Design review of a minibinder against an Actinomycetota pterin diphosphokinase

The target is 2-amino-4-hydroxy-6-hydroxymethyldihydropteridine diphosphokinase from Actinomycetota, an enzyme of folate biosynthesis.

Target sequence: MTAAVLALGANLGDAKAALRGAVVALAQTPGIAVLDASPVFETDPVGGPDQPVYVNAIVLVDTSLEPYELLARANAIEAEWHRTREVRWGPRTLDIDIIDIDGFVSNDERLTIPHPRAHERGFVLLPWLTVDPAAVIRGKAVVEYVREVDVAGVRMLEPRLDLVDNT

Starting binder, 74 residues: RSRSEYLKIILDLAEQIAELKEEKKNKKKIEKLKKLYKEMMLDFMSPPSKKTKDELEDFIKLLRIEIKKVKKEN

A model of the two together, with the target as the first chain:
Amino acid sequence: MTAAVLALGANLGDAKAALRGAVVALAQTPGIAVLDASPVFETDPVGGPDQPVYVNAIVLVDTSLEPYELLARANAIEAEWHRTREVRWGPRTLDIDIIDIDGFVSNDERLTIPHPRAHERGFVLLPWLTVDPAAVIRGKAVVEYVREVDVAGVRMLEPRLDLVDNT
Amino acid sequence: RSRSEYLKIILDLAEQIAELKEEKKNKKKIEKLKKLYKEMMLDFMSPPSKKTKDELEDFIKLLRIEIKKVKKEN
């Protein structure tokens, strides 16, 4: 079993169904155990107040899947969500990114590990810090990245939305 | 203290917890410390926070005491 960190993103309007559904799908996957998840956070829209609001969370997993098998499963969960929507032509409303896989490094364009921009993203770093104060990425503590990145626009969703029971 | 000053203190606490060396004799205490930190951090980030400034100050003091206990056992 190998520890991995996943970042989930969705549109605010779909957040509960998309994100909880994704966590359930992950947990039901043979070879994946969901260890913990952050509450859902929202971020100020990029490009002004009329842009869609995205929400994000961190999910900590333990997995026996190989890195590309984990990627394939994440992609399948995204695709299933989009297939079951009534709006066939709308933008994607569920994203599952692999942020880190313990003991694995890749520069492959299809799967770059650690994620090439996570250390610059407050919407990844802040939720991650809330579930693991000792988290490390790229050999540096997540708390140090949080000090360097502007997190003022990242806030916990109101009302609070949890993705796991009894956290 | 201001909210930004509290955030700085809370981040310093996370760093202190991250610097603790996990050993068999202190593993359970470090896990408890991480759980206490998570509780404080999630409340601080909640809109609105459920804790008063005095309650937050008490929680910070508790975490500092517990961190010191782990350091002393090594």

The site on the target combines a largely nonpolar patch (Leu126, Leu129, Thr130, Val131, Pro133, Ala134 and Val143) with strand and loop residues such as Ala37, Pro39, Phe41 and Met156. Its charged residues include Asp132, Glu144, Arg147 and Arg160. In the starting design, the binder's first helix lays Leu11 and Ala14 against target Val143, while its Asp12 and Glu15 form salt bridges with target Arg147. Its second helix presents Lys34, Tyr37, Lys38, Met41, Leu42 and Met45.

All structures and changes in binding described here are computed predictions, and none is confirmed by measurement. Each variant is made from, and compared with, the best design so far, called the parent. Mutations are always in the binder.

With p.Leu42Asp, in the second helix, predicted affinity is about the same as for the starting design. The leucine rests against target Pro39, Thr130 and Met156, whereas the aspartate forms a salt bridge with target Arg160. Elsewhere, binder Tyr37 gains a hydrogen bond to the backbone of target Leu129, and the first helix loses some contact with target Val143 and Arg147. The polar gains may roughly offset the lost packing. The starting design remains the parent.

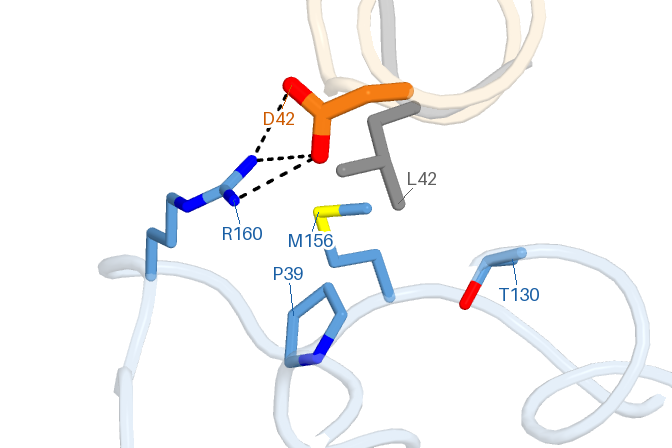
Close-up of p.Leu42Asp, with the old side chain in gray, the new one in orange, and target Pro39, Thr130, Met156 and Arg160 in blue. In every panel, a dashed line is a polar contact in that particular model; only those that persist from model to model count as bonds in the text.

The variant combining p.Ala14Gln, p.Glu15Gln and p.Met41Leu is predicted to bind far worse. In the parent, Ala14 sits against target Pro133 and Val143, Glu15 pairs with target Arg147, and Met41 touches target Thr130. The variant cannot be placed reliably on the target, so its contacts are unknown. Glutamine may be too large for the alanine's space, but the lost charge or the branched leucine could also contribute.

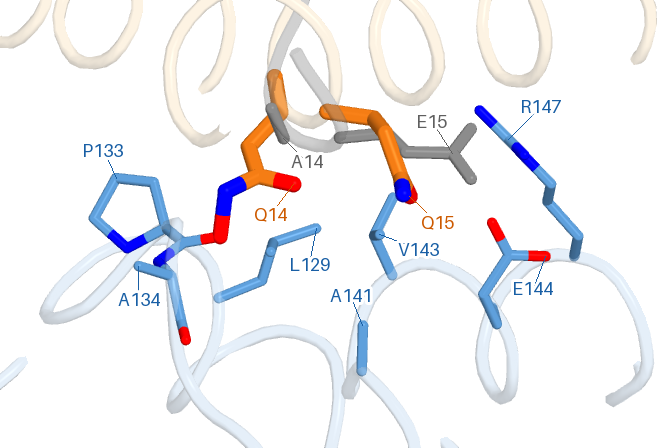
Mutations p.Ala14Gln and p.Glu15Gln, with target residues including Pro133, Val143, Glu144 and Arg147.

For p.Tyr37Phe alone, predicted affinity is higher. The tyrosine contacts target Pro133, and the phenylalanine keeps that contact while also reaching target Leu129. Removing the hydroxyl plausibly lets the ring settle more closely on this nonpolar surface. Along the same helix, Lys34 gains a salt bridge with target Asp132, Lys38 a hydrogen bond to the backbone of target Ala37, and Met45 contact with target Phe41. Binder Leu11, Ala14 and Leu42 each give up some contact. This variant becomes the parent.

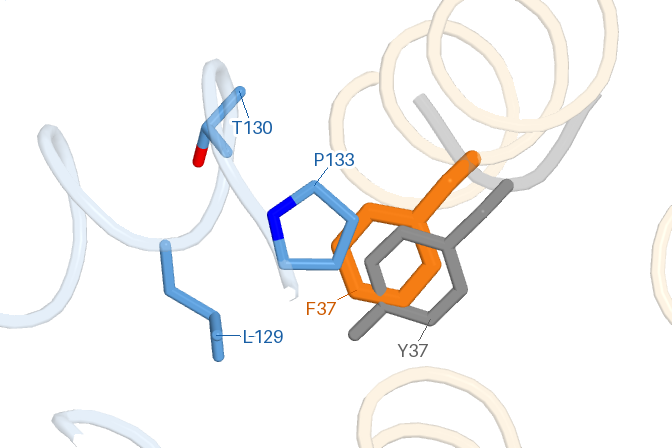
Mutation p.Tyr37Phe beside target Leu129, Thr130 and Pro133.

Together, p.Glu15Ile, p.Phe37Ile and p.Ser46Leu give a far lower predicted affinity. No dependable arrangement of the complex emerges. The mutations remove the carboxylate that pairs with target Arg147 and the ring that lies on target Leu129 and Pro133, and they enlarge a loop residue that only grazes target Met156 and Glu158. A short, branched isoleucine may be a poor substitute for the ring, though its effect is not isolated.

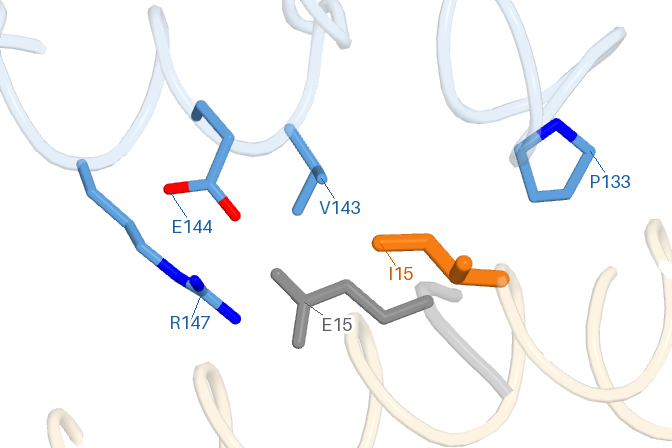
Mutation p.Glu15Ile with target Pro133, Val143, Glu144 and Arg147.

A variant carrying p.Lys29Ser is predicted to bind better. Neither lysine nor serine at this position in the second helix makes a persistent contact with the target, so the contacts do not explain the gain. The mutation is carried forward alongside p.Tyr37Phe.

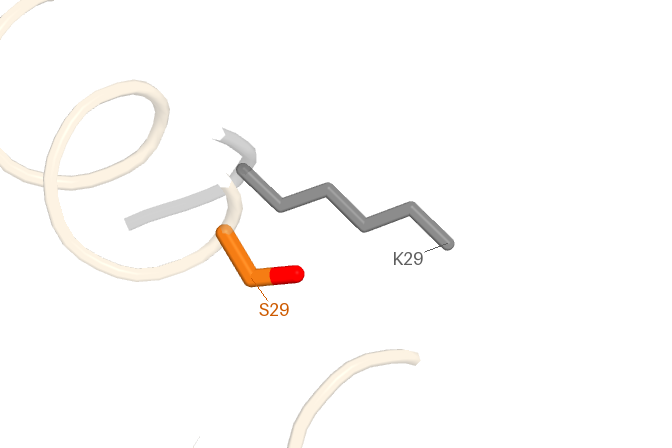
Mutation p.Lys29Ser, with no target residue near enough to be drawn.

Combining p.Glu15Asp, p.Leu42Tyr and p.Ser46Ile leaves predicted affinity essentially unchanged. Binder Asp15 keeps the salt bridge to target Arg147 and remains near the like charge of target Glu144, but no longer touches target Val143. Binder position 42 trades target Pro39 for Met156 and Arg160, and the new isoleucine lies against target Met156 and Glu158. Binder Glu39 also gains a salt bridge with target Arg160, while binder Met45 and Pro47 lose some packing. The interface seems rearranged without net benefit, and the parent is retained.

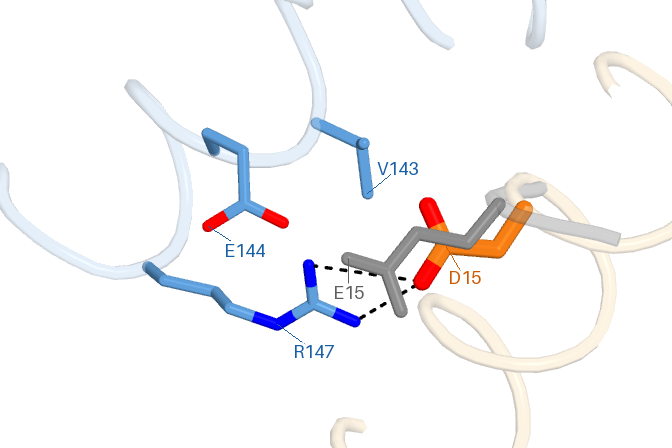
Mutation p.Glu15Asp near target Val143, Glu144 and Arg147.

With p.Glu15Ser, the design is predicted to bind about as well as the parent. Serine replaces the salt bridge to target Arg147 with a hydrogen bond and gives up contact with target Val143, but it also removes a negative charge from beside target Glu144. Binder Leu11 regains a backbone hydrogen bond to target Arg147, and binder Lys21 meets target Ala134. These effects may cancel, which suggests that the charge at position 15 is dispensable. The parent keeps its glutamate.

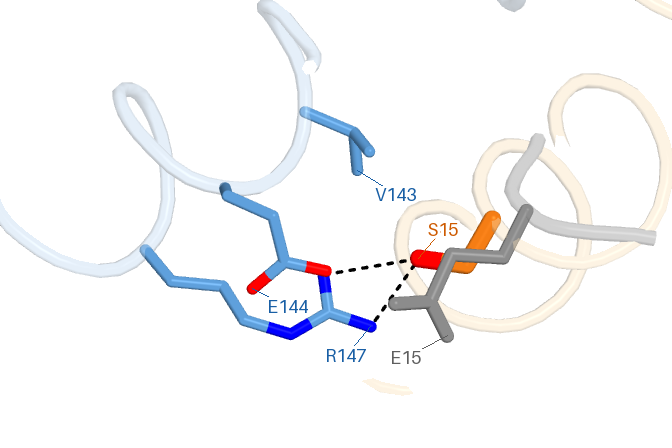
Mutation p.Glu15Ser near target Val143, Glu144 and Arg147.

When p.Glu15Arg, p.Ile17Thr and p.Lys38Met are made together, predicted affinity is far lower. The binder's placement becomes uncertain, so only the parent's contacts offer clues. Arginine would put a positive charge next to target Arg147, and threonine would offer less nonpolar surface to target Pro133. Methionine cannot reproduce the lysine's salt bridge with target Asp36 or its hydrogen bond to the backbone of target Ala37. Any of these could contribute.

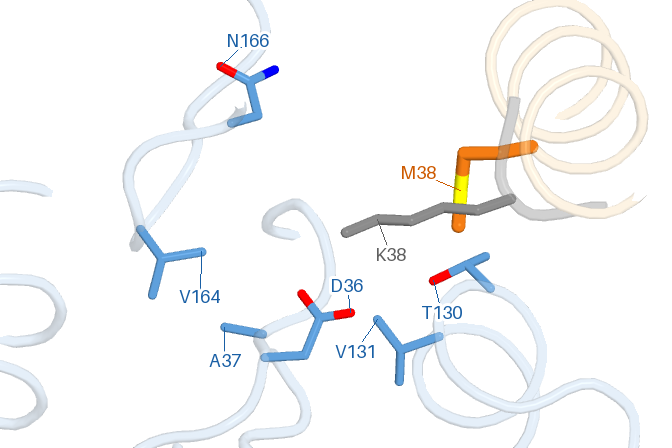
Mutation p.Lys38Met among target residues including Asp36, Ala37, Thr130 and Val131.

The set p.Ala14Met, p.Glu15Trp and p.Lys38Trp is predicted to bind much worse than the parent. All three add bulk where the binder already meets the target: at target Pro133 for position 14, Val143 for position 15 and Val131 for position 38. Crowding that keeps the helices from seating is a reasonable inference, but there is no trustworthy model of the bound variant against which to check it.

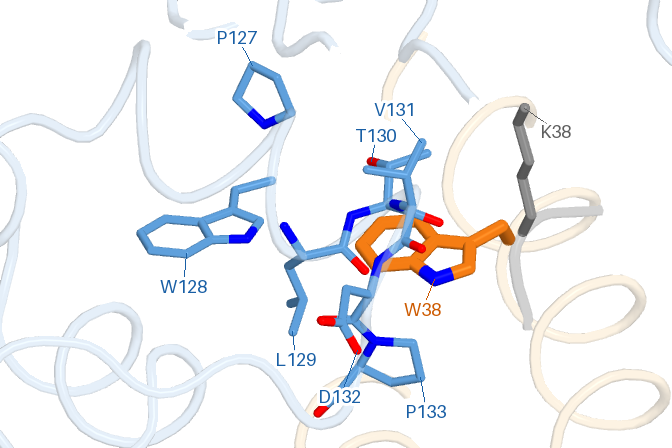
Mutation p.Lys38Trp, with the variant laid onto the parent's pose, beside target Pro127 through Pro133.

On its own, p.Phe37Asn makes predicted affinity far lower. The phenylalanine covers target Leu129 and Pro133, whereas the small, polar asparagine finds no lasting partner. Binder Ile17 also loses target Pro133, and binder Lys34 loses its salt bridge to target Asp132. New contacts from binder Leu42, Met45 and Ser46 do not make up the difference. Because this is a single mutation, it is good evidence that the ring anchors this part of the modelled interface.

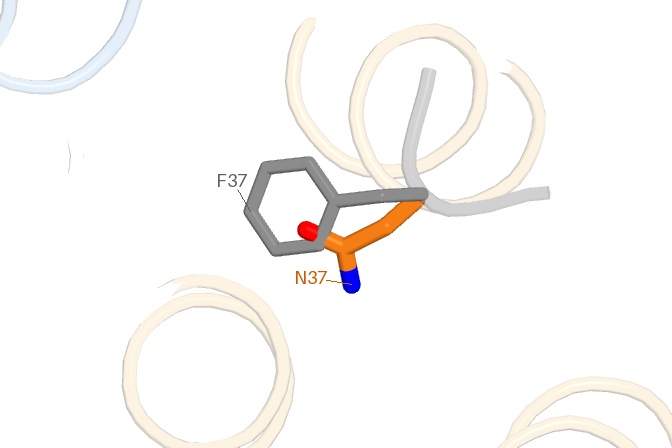
Mutation p.Phe37Asn, with the parent binder laid onto the new pose and no target residue near enough to be drawn.

The variant with p.Lys38Tyr, p.Asp43Val and p.Met45Trp is predicted to bind better. Binder Tyr38 gives up the salt bridge to target Asp36, but keeps the hydrogen bond to the backbone of target Ala37 and extends its packing from target Val131 to Pro39 and Thr130. Tyrosine seems to suit this spot because it offers both a broad ring and a hydrogen-bonding tip. Binder Trp45 retains the methionine's contacts with target Phe41, Arg155 and Met156 and adds target Leu126. Binder position 43 has no stable contact before or after, while binder Leu42 shifts from target Pro39 to Met156. The aromatic residues are a likely source of the gain, but no mutation can be credited individually. All three pass into the new parent.

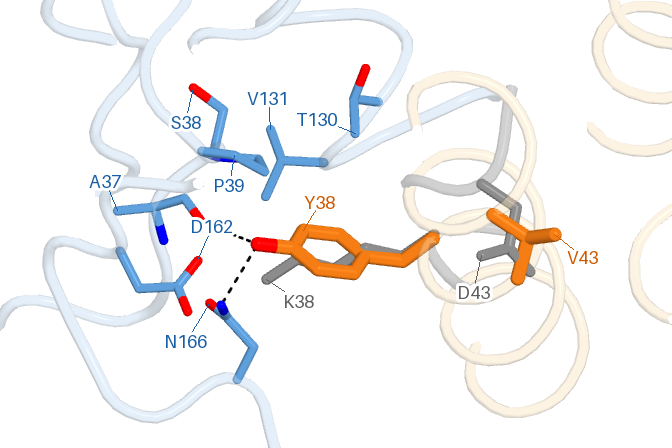
Mutations p.Lys38Tyr and p.Asp43Val, with target residues including Ala37, Pro39, Thr130 and Val131.

For p.Ala14Leu, p.Lys34Gln and p.Tyr38Arg in combination, predicted affinity is much lower. The bound structure is too uncertain to interpret. Leucine may crowd target Pro133 and Val143, where the alanine fits, and glutamine lacks the charge that pairs with target Asp132. Arginine removes the ring that spreads over target Pro39, Thr130 and Val131. The share of each mutation in the loss is unknown.

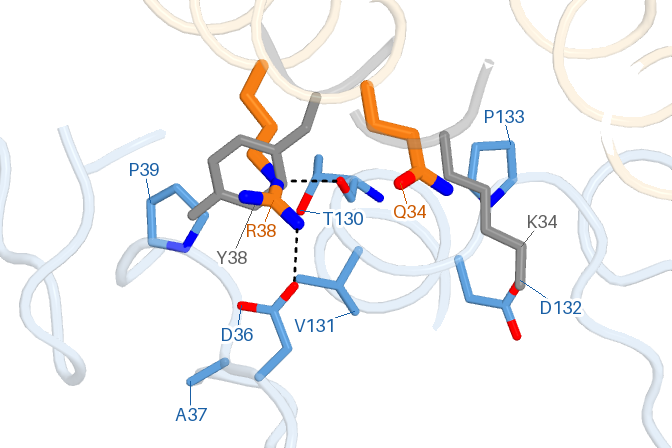
Mutations p.Tyr38Arg and p.Lys34Gln, with target residues including Pro39, Thr130, Val131, Asp132 and Pro133.

A variant bearing p.Ala14His, p.Ile17Asp and p.Lys34Val is predicted to bind far worse. In the parent, all three positions touch target Pro133, and the variant has no well-defined placement. Histidine adds bulk, aspartate brings a charge to a nonpolar contact, and valine cannot form the salt bridge with target Asp132. Disruption of the cluster around the proline is a plausible explanation.

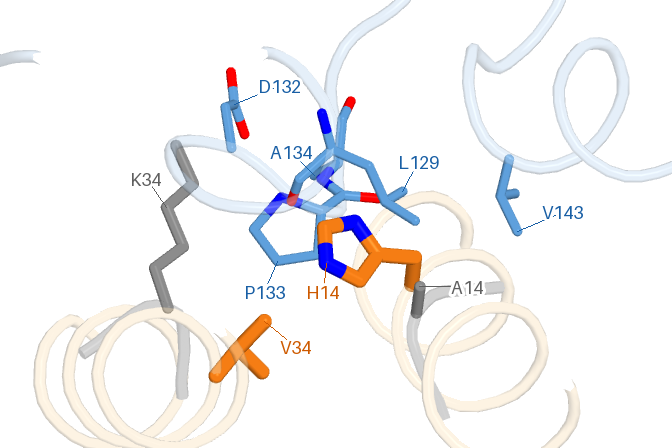
Mutations p.Ala14His and p.Lys34Val, with the variant laid onto the parent's pose, beside target Leu129, Asp132, Pro133, Ala134 and Val143.

After p.Ile17Leu, in the first helix, predicted affinity is about level with the parent's. Both side chains rest on target Pro133, and no other contacts change. The position appears to accept either branching pattern in a nonpolar residue of this size. Isoleucine is kept.

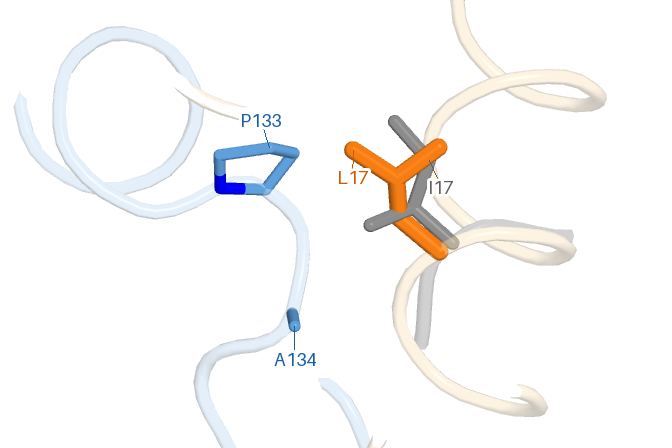
Mutation p.Ile17Leu beside target Pro133 and Ala134.

The mutation p.Lys35His makes no appreciable difference to predicted affinity. The lysine, in the second helix, only brushes target Thr167, and the histidine has no consistent contact, as might be expected of a peripheral position. The parent stands.

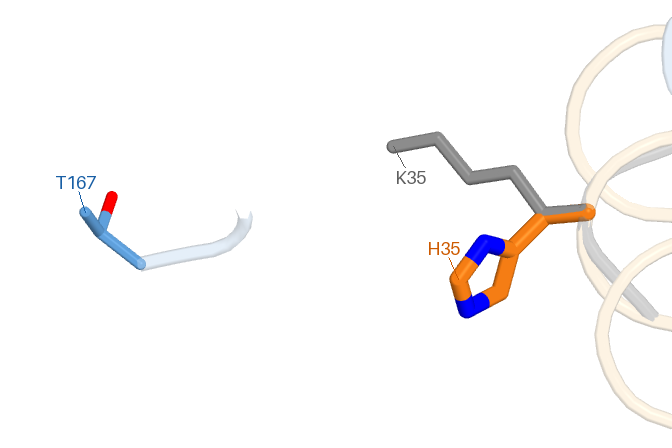
Mutation p.Lys35His with target Thr167.

The best design overall carries p.Lys29Ser, p.Tyr37Phe, p.Lys38Tyr, p.Asp43Val and p.Met45Trp. It is predicted to bind far better than the starting design, and its interface is modelled with confidence.

Final sequence: RSRSEYLKIILDLAEQIAELKEEKKNKKSIEKLKKLFYEMMLVFWSPPSKKTKDELEDFIKLLRIEIKKVKKEN

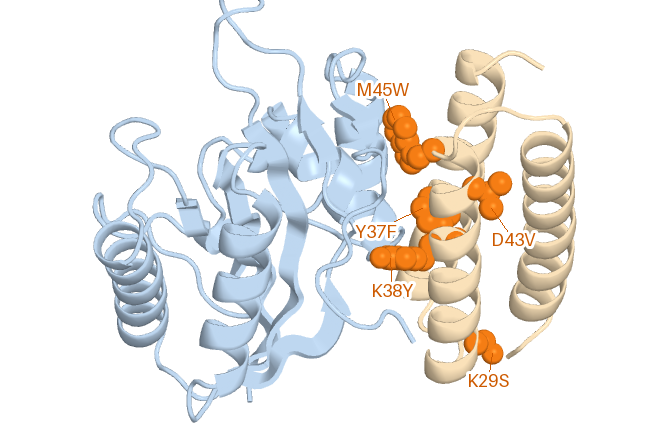
The whole final complex, with the target in pale blue, the binder in pale orange and the side chains that differ from the start as orange spheres.

Against this target, the predictions favor a second helix with an aromatic face. The clearest case is phenylalanine at binder position 37, on target Leu129 and Pro133, where predicted affinity is lower with tyrosine and far lower with asparagine. Binder Tyr38, reaching the backbone of target Ala37, and Trp45, against target Phe41, Leu126 and Met156, are favored as a set with Val43. Binder Ser29 is favored for reasons the contacts do not reveal. Around target Pro133, the preferred designs keep a small residue at binder position 14, isoleucine or leucine at 17, and a lysine at 34 that pairs with target Asp132. Binder Leu11 and Asp12 engage target Arg147 and binder Met41 covers target Thr130, though none is tested alone.

Binder positions 35 and 42 tolerate the replacements tried, and position 15 accepts glutamate, aspartate or serine, each able to interact with target Arg147. The predictions argue most directly against losing the ring at position 37. With less certainty, because these changes appear only in combinations, they also disfavor enlarging binder Ala14, making position 17 polar, removing the charge at 34, and placing a bulky nonpolar or positive side chain at 15.